# Side-chain recognition of a PAS domain protein by a minibinder

The target was a PAS domain-containing protein from Myxococcota, possibly represented here by a single domain.

Target sequence: MADDVTLQQLVDALPPRIWYLTSNGQDMWCRRPYGFLFSTGQSAEEFAKAMGTGEELFAVGLDVGNLISDEMLDGLRNTAVTRLFIDPAIDPATGDVHGKILRLSPLT

Starting minibinder, 78 residues: SEVELEIEANDGEVFEVEVMLDDGDVVVAVIDPKYQFAAYMRLDVRYDDVYDAAEYVRENKEEILKKAKERREIKLNQ

The two are predicted to dock like this:
């Protein structure tokens, strides 16, 4: 009986600062339809290293107040992300990921 | 490409399972909507067709779901 969350509900549930991975400083790295958010930059970078994507990824921090901005909405629209892992655990031997997931409702 | 499945474990618990191919590797996301938990796992099998991979997942559901449940227990204890 899972409920989808809106972007505003996501913003309300997040810590004051969140991190995402990117190769260009603008676009959130994802595995469509899955995105990944982290509560610390260190956990984001550890995840990228363990995932072994073959891309040069780095963590970017964002104040949650800025997530309501058009930049975040544009990023989500451009990536077609409909599910978000929050602070996922990753097994470095296999690259397997698990943790809390949120299902985003269609953006309005 | 992906295939979304609804899989009932032998104990009656129902999971949403997404089956995907990543350059031929089978990847699944086992999703427990009641707890908002997911396990995203590479399986040690390869297919060219995601529907064949989905059949593999159905045939091996108990092993796959067991791994996801073990991950869920680890997360709940954190």
């Amino acid at each position: 009986m899972a409920d989808d969350v809106t972007l505003q509900q996501l913003v309300d549930a997040l810590p004051p600062r969140i991190w995402y991975l990117t190769s260009n400083g603008q676009d959130m790295w994802c595995r469509r339809p899955y995105g990944f958010l982290f509560s610390t930059g260190q956990s984001a970078e550890e995840f990228a290293k363990a995932m072994g994507t073959g891309e040069e990824l780095f963590a970017v921090g964002l104040d949650v107040g800025n997530l309501i901005s058009d930049e975040m909405l544009d990023g989500l629209r451009n990536t077609a992300v409909t599910r978000l892992f929050i602070d996922p655990a990753i097994d470095p031997a296999t690259g397997d990921v698990h943790g809390k997931i949120l299902r985003l409702s269609p953006l309005t | 490409s992906e295939v979304e499945l609804e899989i009932e474990a032998n104990d009656g618990e129902v999971f949403e399972v997404e089956v995907m191919l990543d350059d031929g590797d089978v990847v699944v996301a086992v999703i427990d909507p009641k707890y908002q938990f997911a396990a995203y796992m590479r399986l040690d099998v390869r297919y060219d067709d995601v529907y064949d991979a989905a059949e593999y997942v159905r045939e091996n559901k108990e092993e796959i779901l067991k791994k996801a449940k073990e991950r869920r227990e680890i997360k709940l204890n954190q």

The site lay mostly on the target's β-strands, taking in Tyr34, Arg83, Phe85 and the stretch from Asp96 to Arg103, with nearby loops contributing residues such as Pro33. The binder faced this mixed aromatic and charged surface with its own strands and a helix.

All structures and binding effects were computed rather than measured. Each mutant was compared with the template, meaning the best design up to that point.

## 1. Ala38→Leu

Ala38, in the binder's fourth strand, rested against target Phe85. With leucine in its place, the mutant was predicted to bind more weakly and was set aside. It could not be placed reliably on the target, so its contacts were unknown. The branched side chain may have needed more room than the site offered.

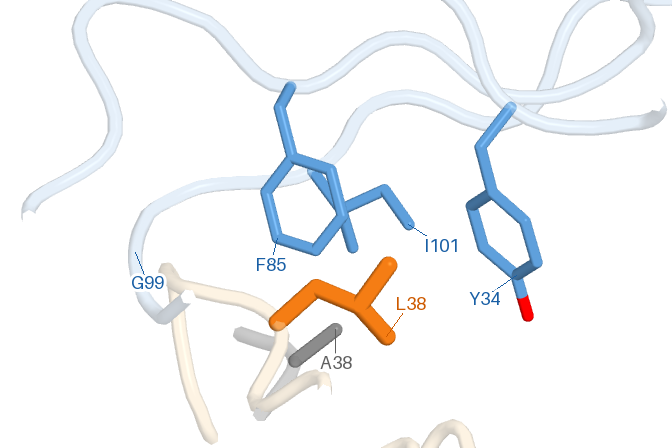
Ala38→Leu laid onto the template's pose near target Tyr34, Phe85, Gly99 and Ile101, with the old side chain gray, the new one orange and target residues blue. Here and below, any dashes link polar atoms that lie close in one sampled model; a bond that most other predictions lack is treated as absent in the text.

## 2. Lys75→Trp

Lys75, on the binder's helix, only grazed target His98. Changing it to tryptophan was predicted to strengthen binding greatly, and the mutant became the template.

Trp75 lay against target Gly99 and Lys100. Glycine leaves the backbone accessible, and the broad indole ring probably covered surface that the flexible lysine had left open. Elsewhere, binder Arg71 gained a salt bridge to target Asp91, while binder Glu16 lost its bridge to target Arg83.

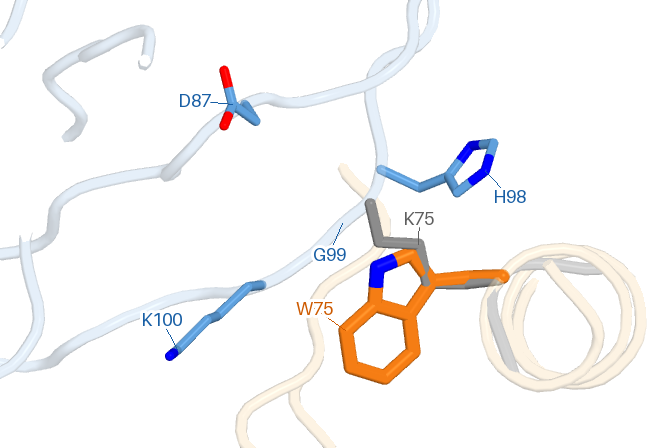
Lys75→Trp with target Asp87, His98, Gly99 and Lys100.

## 3. Glu18→Asp

In the binder's second strand, Glu18 formed a hydrogen bond to target Tyr34 and a salt bridge to target Arg83. Predicted affinity increased when it was shortened to aspartate, and the change was carried forward.

Asp18 made the same interactions, so the contacts did not explain the gain. A shorter side chain may have cost less flexibility to hold in place, at least in this template.

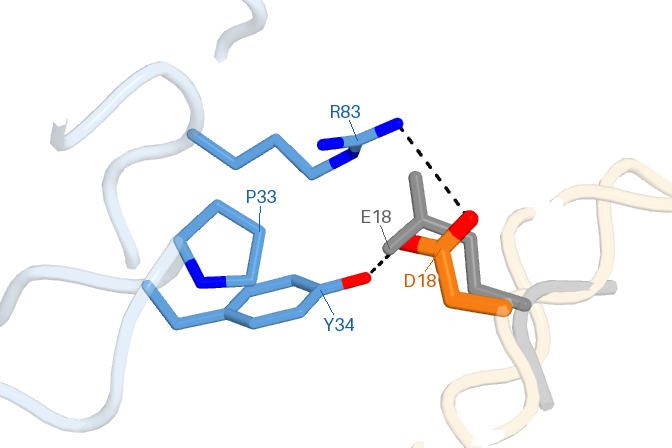
Glu18→Asp with target Pro33, Tyr34 and Arg83.

## 4. Ala38→Ser

Binder Ala38 now nestled against target Phe85 and Ile101, with its backbone hydrogen-bonded to that of target Gly99. Serine at this position was computed to be highly unfavorable, and alanine stayed.

No dependable binding mode emerged. Serine is hardly larger than alanine, which suggested a penalty for burying a hydroxyl among nonpolar groups. Taken with the leucine result, this pointed to a need for both small size and nonpolar character.

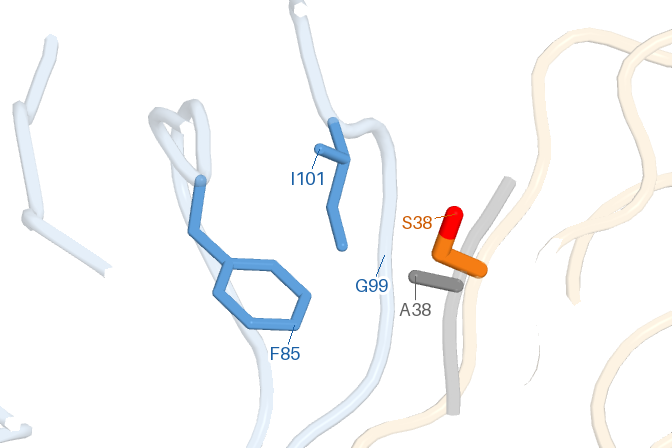
Ala38→Ser with target Phe85, Gly99 and Ile101.

## 5. Arg71→Tyr

From the binder's helix, Arg71 formed a salt bridge with target Asp96 and leaned on target His98. The tyrosine mutant ranked about level with the template and was not adopted.

Tyr71 hydrogen-bonded to target Asp91, Thr94 and Asp96 and kept the His98 contact. Binder Trp75 also reached His98, and binder Glu16 hydrogen-bonded to the backbone of target Ala2. The new interactions may simply have compensated for the lost ion pair.

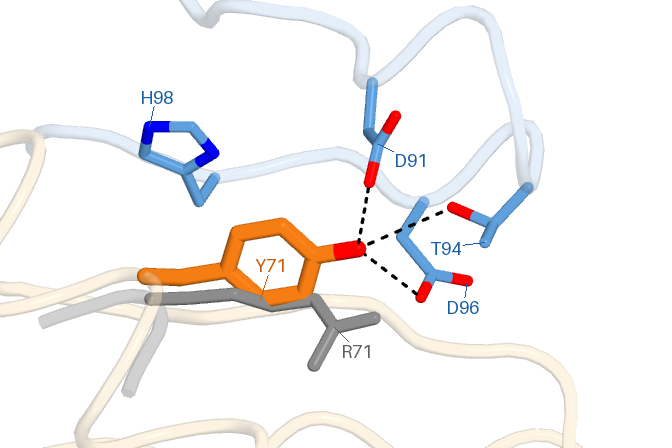
Arg71→Tyr with target Asp91, Thr94, Asp96 and His98.

## 6. Glu16→Asp

Glu16, in the binder's second strand, touched target Met1 and formed a salt bridge with target Arg103. Aspartate left predicted affinity essentially unchanged, so the template stood. Asp16 preserved the bridge but no longer reached Met1, suggesting that this contact counted for little.

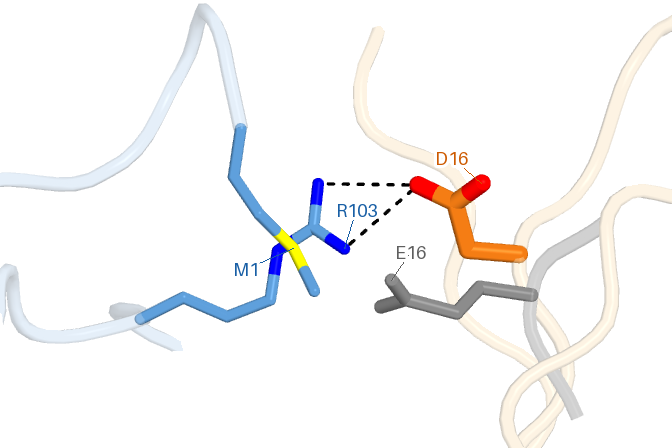
Glu16→Asp with target Met1 and Arg103.

## 7. Asp18→Leu + Ala29→Tyr

Binder Asp18 engaged target Tyr34 and Arg83, and Ala29, in the binder's third strand, sat against the same tyrosine. The double mutant was predicted to bind far more weakly and was dropped.

The binder shifted on the target. Leu18 merely skimmed target residues Arg31 to Tyr34, and Tyr29 met target Val97. Binder Glu16 took over the polar contacts with Tyr34 and Arg83, but binder Met20 left Tyr34, and the backbone hydrogen bond from binder Gln36 to target Ile101 disappeared. Loss of the carboxylate, added bulk at position 29, or both could have been responsible.

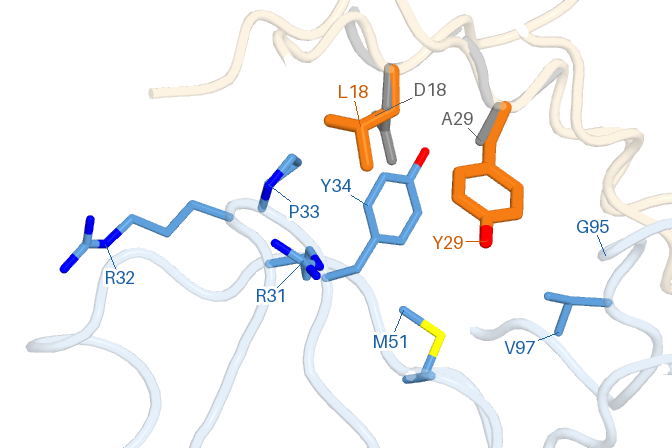
Asp18→Leu + Ala29→Tyr, with the old binder laid onto the new pose, near target Arg31, Pro33, Tyr34 and Val97.

## 8. Asp22→Asn + Ala29→Leu

Asp22, in the binder's second strand, had no persistent partner on the target, whereas binder Ala29 adjoined target Tyr34. Together the changes ranked much lower than the template, and neither was kept.

Asn22 likewise found no partner. Leu29 contacted target Tyr34, Phe85 and Ile101, but binder Asp18 lost its hydrogen bond to Tyr34, and binder Glu16 and Tyr40 parted from target Met1 and Arg31, respectively. Crowding by leucine was a plausible cause, although neither change was tested alone.

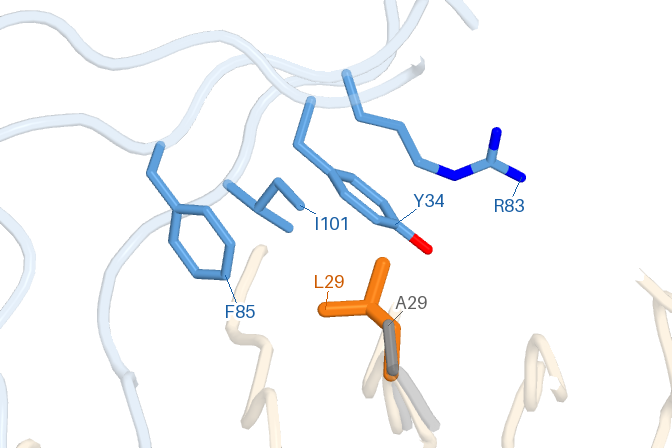
Ala29→Leu with target Tyr34, Arg83, Phe85 and Ile101.

## 9. Glu2→Met + Glu16→Asp

Glu2, in the binder's N-terminal loop, formed a salt bridge with target Arg83, while binder Glu16 contacted target Met1 and Arg103. This mutant was predicted to bind more tightly and became the template.

Met2 settled against target Pro33, and Asp16 held the bridge to Arg103. Binder Asp18 and Ile31 gained packing contacts with target Tyr34 and Arg103, respectively. Because Glu16→Asp alone had been neutral in the same template, the gain probably depended on Met2, perhaps through its nonpolar contact with the proline ring.

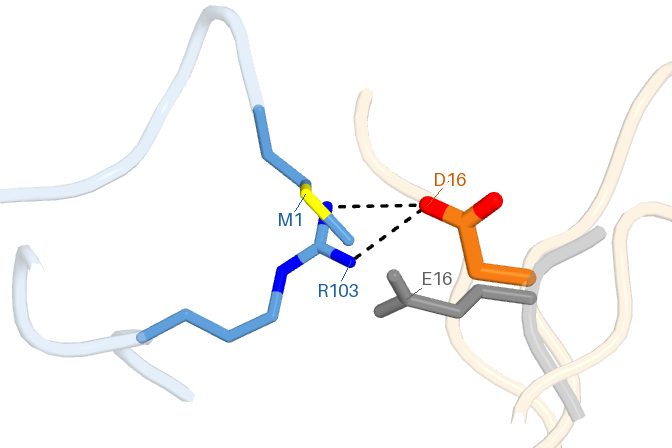
Glu16→Asp with target Met1 and Arg103.

## 10. Ile74→Thr

Ile74, on the binder's helix, made only glancing contact with target His98. Threonine was computed to be about neutral and was not retained. It had no lasting contact with the target, consistent with a position peripheral to the interface.

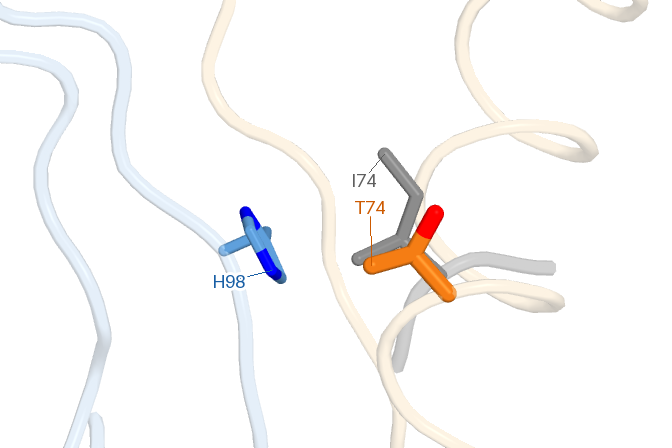
Ile74→Thr with target His98.

## 11. Trp75→Asn

Binder Trp75 covered target Gly99 and Lys100. On its replacement by asparagine, predicted affinity decreased, so tryptophan remained.

Asn75 only brushed target His98 and Gly99, and binder Ile31 lost touch with target Arg103. A small amide presumably could not supply the broad contact surface of the indole.

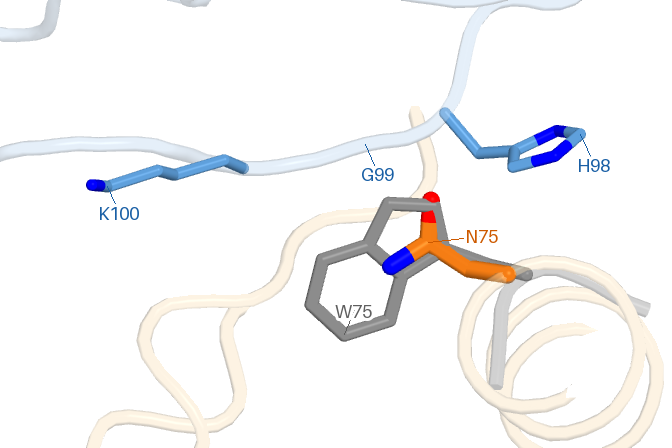
Trp75→Asn with target His98, Gly99 and Lys100.

## 12. Met2→Arg

Binder Met2 lay against target Pro33. The arginine mutant was predicted to bind about as tightly, and the template kept methionine.

Arg2 maintained the proline contact while bringing its positive charge near target Arg83. Its aliphatic stem may have stood in for methionine, with any repulsion too mild to alter the ranking.

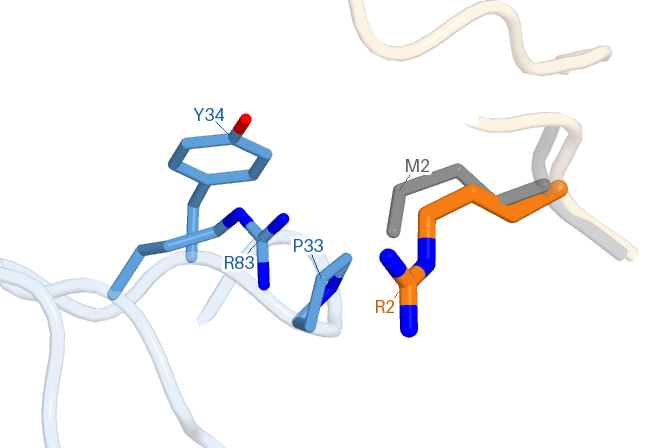
Met2→Arg with target Pro33, Tyr34 and Arg83.

## 13. Pro33→Arg + Trp75→Arg

The binder's own Pro33, in a loop, lightly contacted target Asp3 and Arg103, while binder Trp75 lay over target Gly99 and Lys100. Arginine at both positions was predicted to weaken binding, and the mutant was discarded.

Arg33 formed a salt bridge with Asp3 but approached the like charge of Arg103, which lost its contact with binder Ile31. Arg75 hydrogen-bonded to the backbone of target Asp87 and His98. Losing the indole was a likely cost, given the other variants at position 75, but the two effects could not be separated.

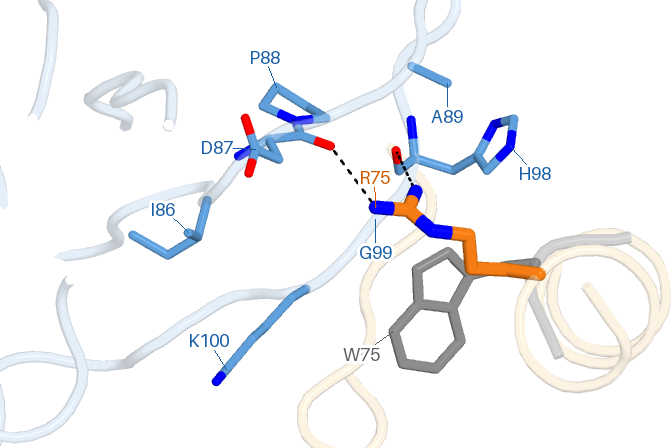
Trp75→Arg with target residues including Asp87, His98, Gly99 and Lys100.

## 14. Asp18→Tyr + Ala38→Gln

Binder Asp18 linked target Tyr34 and Arg83, and binder Ala38 fitted against target Phe85 and Ile101. The combined change was computed to be strongly unfavorable and was not carried forward.

The modelled complex was too uncertain for contacts to be assigned. A large polar residue at position 38 ran against the preference inferred earlier, and tyrosine removed the charge facing Arg83. Either could have contributed.

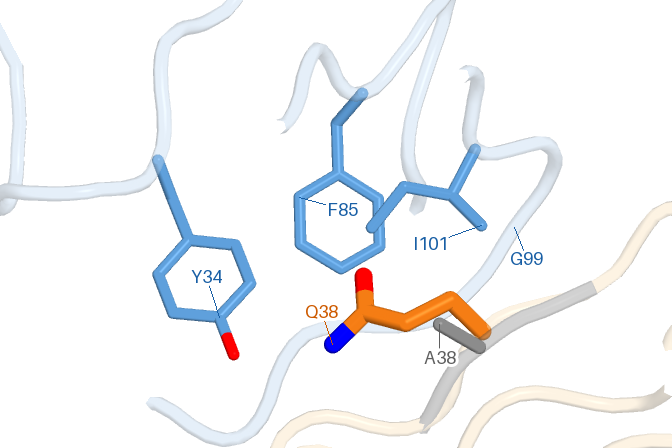
Ala38→Gln laid onto the template's pose near target Tyr34, Phe85, Gly99 and Ile101.

## 15. Phe37→Asn

Phe37, in the binder's fourth strand, pressed against target His98 and Gly99. The asparagine mutant ranked lower, leaving the template unchanged.

Asn37 hydrogen-bonded to the Gly99 backbone. Binder Glu4 gained a salt bridge to target Arg103, from which binder Ile31 withdrew, and binder Asp16 hydrogen-bonded to the backbone of target Ala2. These polar interactions, formed in competition with water, apparently did not repay the loss of the aromatic ring.

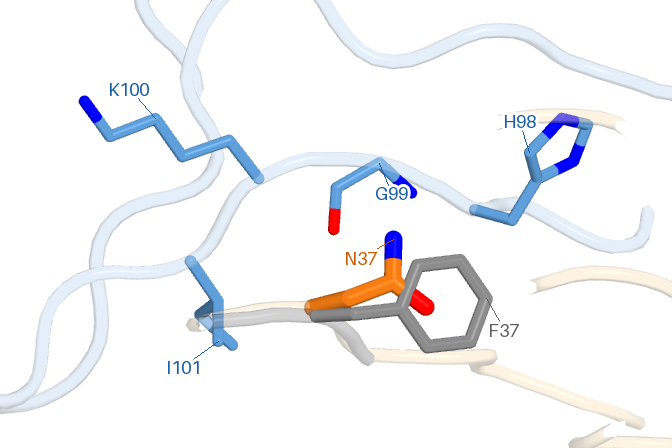
Phe37→Asn with target His98, Gly99, Lys100 and Ile101.

## 16. Asp16→Gln + Asp18→Glu

Binder Asp16 paired with target Arg103, and binder Asp18 with target Tyr34 and Arg83. With both changed, predicted affinity stayed about the same, and the template was retained.

Gln16 exchanged the salt bridge for contact with target Met1 and Ala2, while Glu18 kept the hydrogen bond and salt bridge at its position. Binder Glu4 paired with Arg103 as binder Ile31 left it, and binder Pro33 and Gln36 met target Ala2 and Lys100, respectively. These adjustments may have offset the advantage seen earlier for aspartate at position 18.

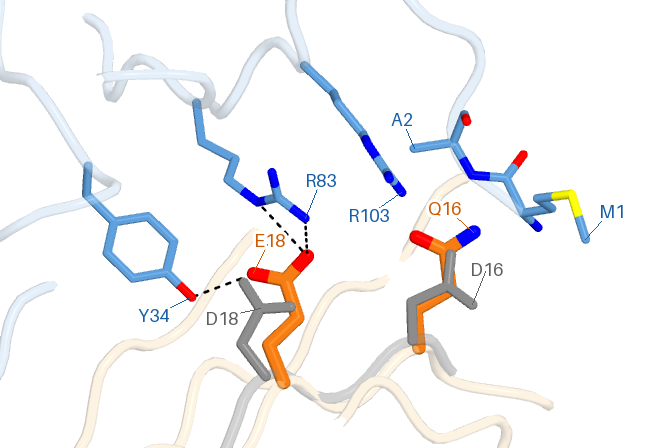
Asp16→Gln + Asp18→Glu with target Met1, Ala2, Tyr34, Arg83 and Arg103.

## The resulting design and the target's preferences

The best design overall was mutant 9, which differed from the start by Glu2→Met + Glu16→Asp + Glu18→Asp + Lys75→Trp. It was predicted to bind far more tightly than the starting minibinder, through a confidently modelled interface.

Final sequence: SMVELEIEANDGEVFDVDVMLDDGDVVVAVIDPKYQFAAYMRLDVRYDDVYDAAEYVRENKEEILKKAKERREIWLNQ

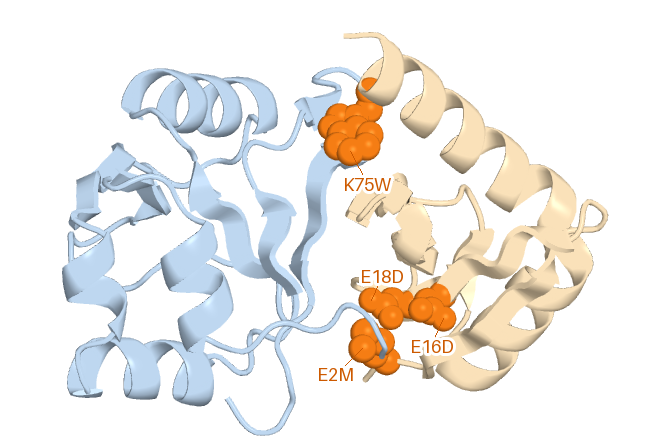
The whole final complex, with the target pale blue, the binder pale orange and the side chains that differ from the start as orange spheres.

The binder's fourth strand formed the center of the modelled interface. Its Gln36, Ala38 and Tyr40 paired backbone to backbone with target Ile101, Gly99 and Val97, and Tyr40 also lay against target Tyr34 and Phe85. Along this strand the predictions favored a small, nonpolar alanine at position 38 and an aromatic ring at 37, supported by tryptophan at helix position 75 over target Gly99 and Lys100.

Around that center, they favored a carboxylate at binder position 18 facing target Tyr34 and Arg83, with aspartate ahead in the direct comparison, and a side chain at position 2 able to lie against target Pro33. Binder positions 16, 71 and 74 tolerated the alternatives tried. The predictions argued against added size or polarity at 38 and against trading the rings at 37 and 75 for polar groups. On the evidence of paired changes only, they also disfavored bulk at 29 and loss of the negative charge at 18.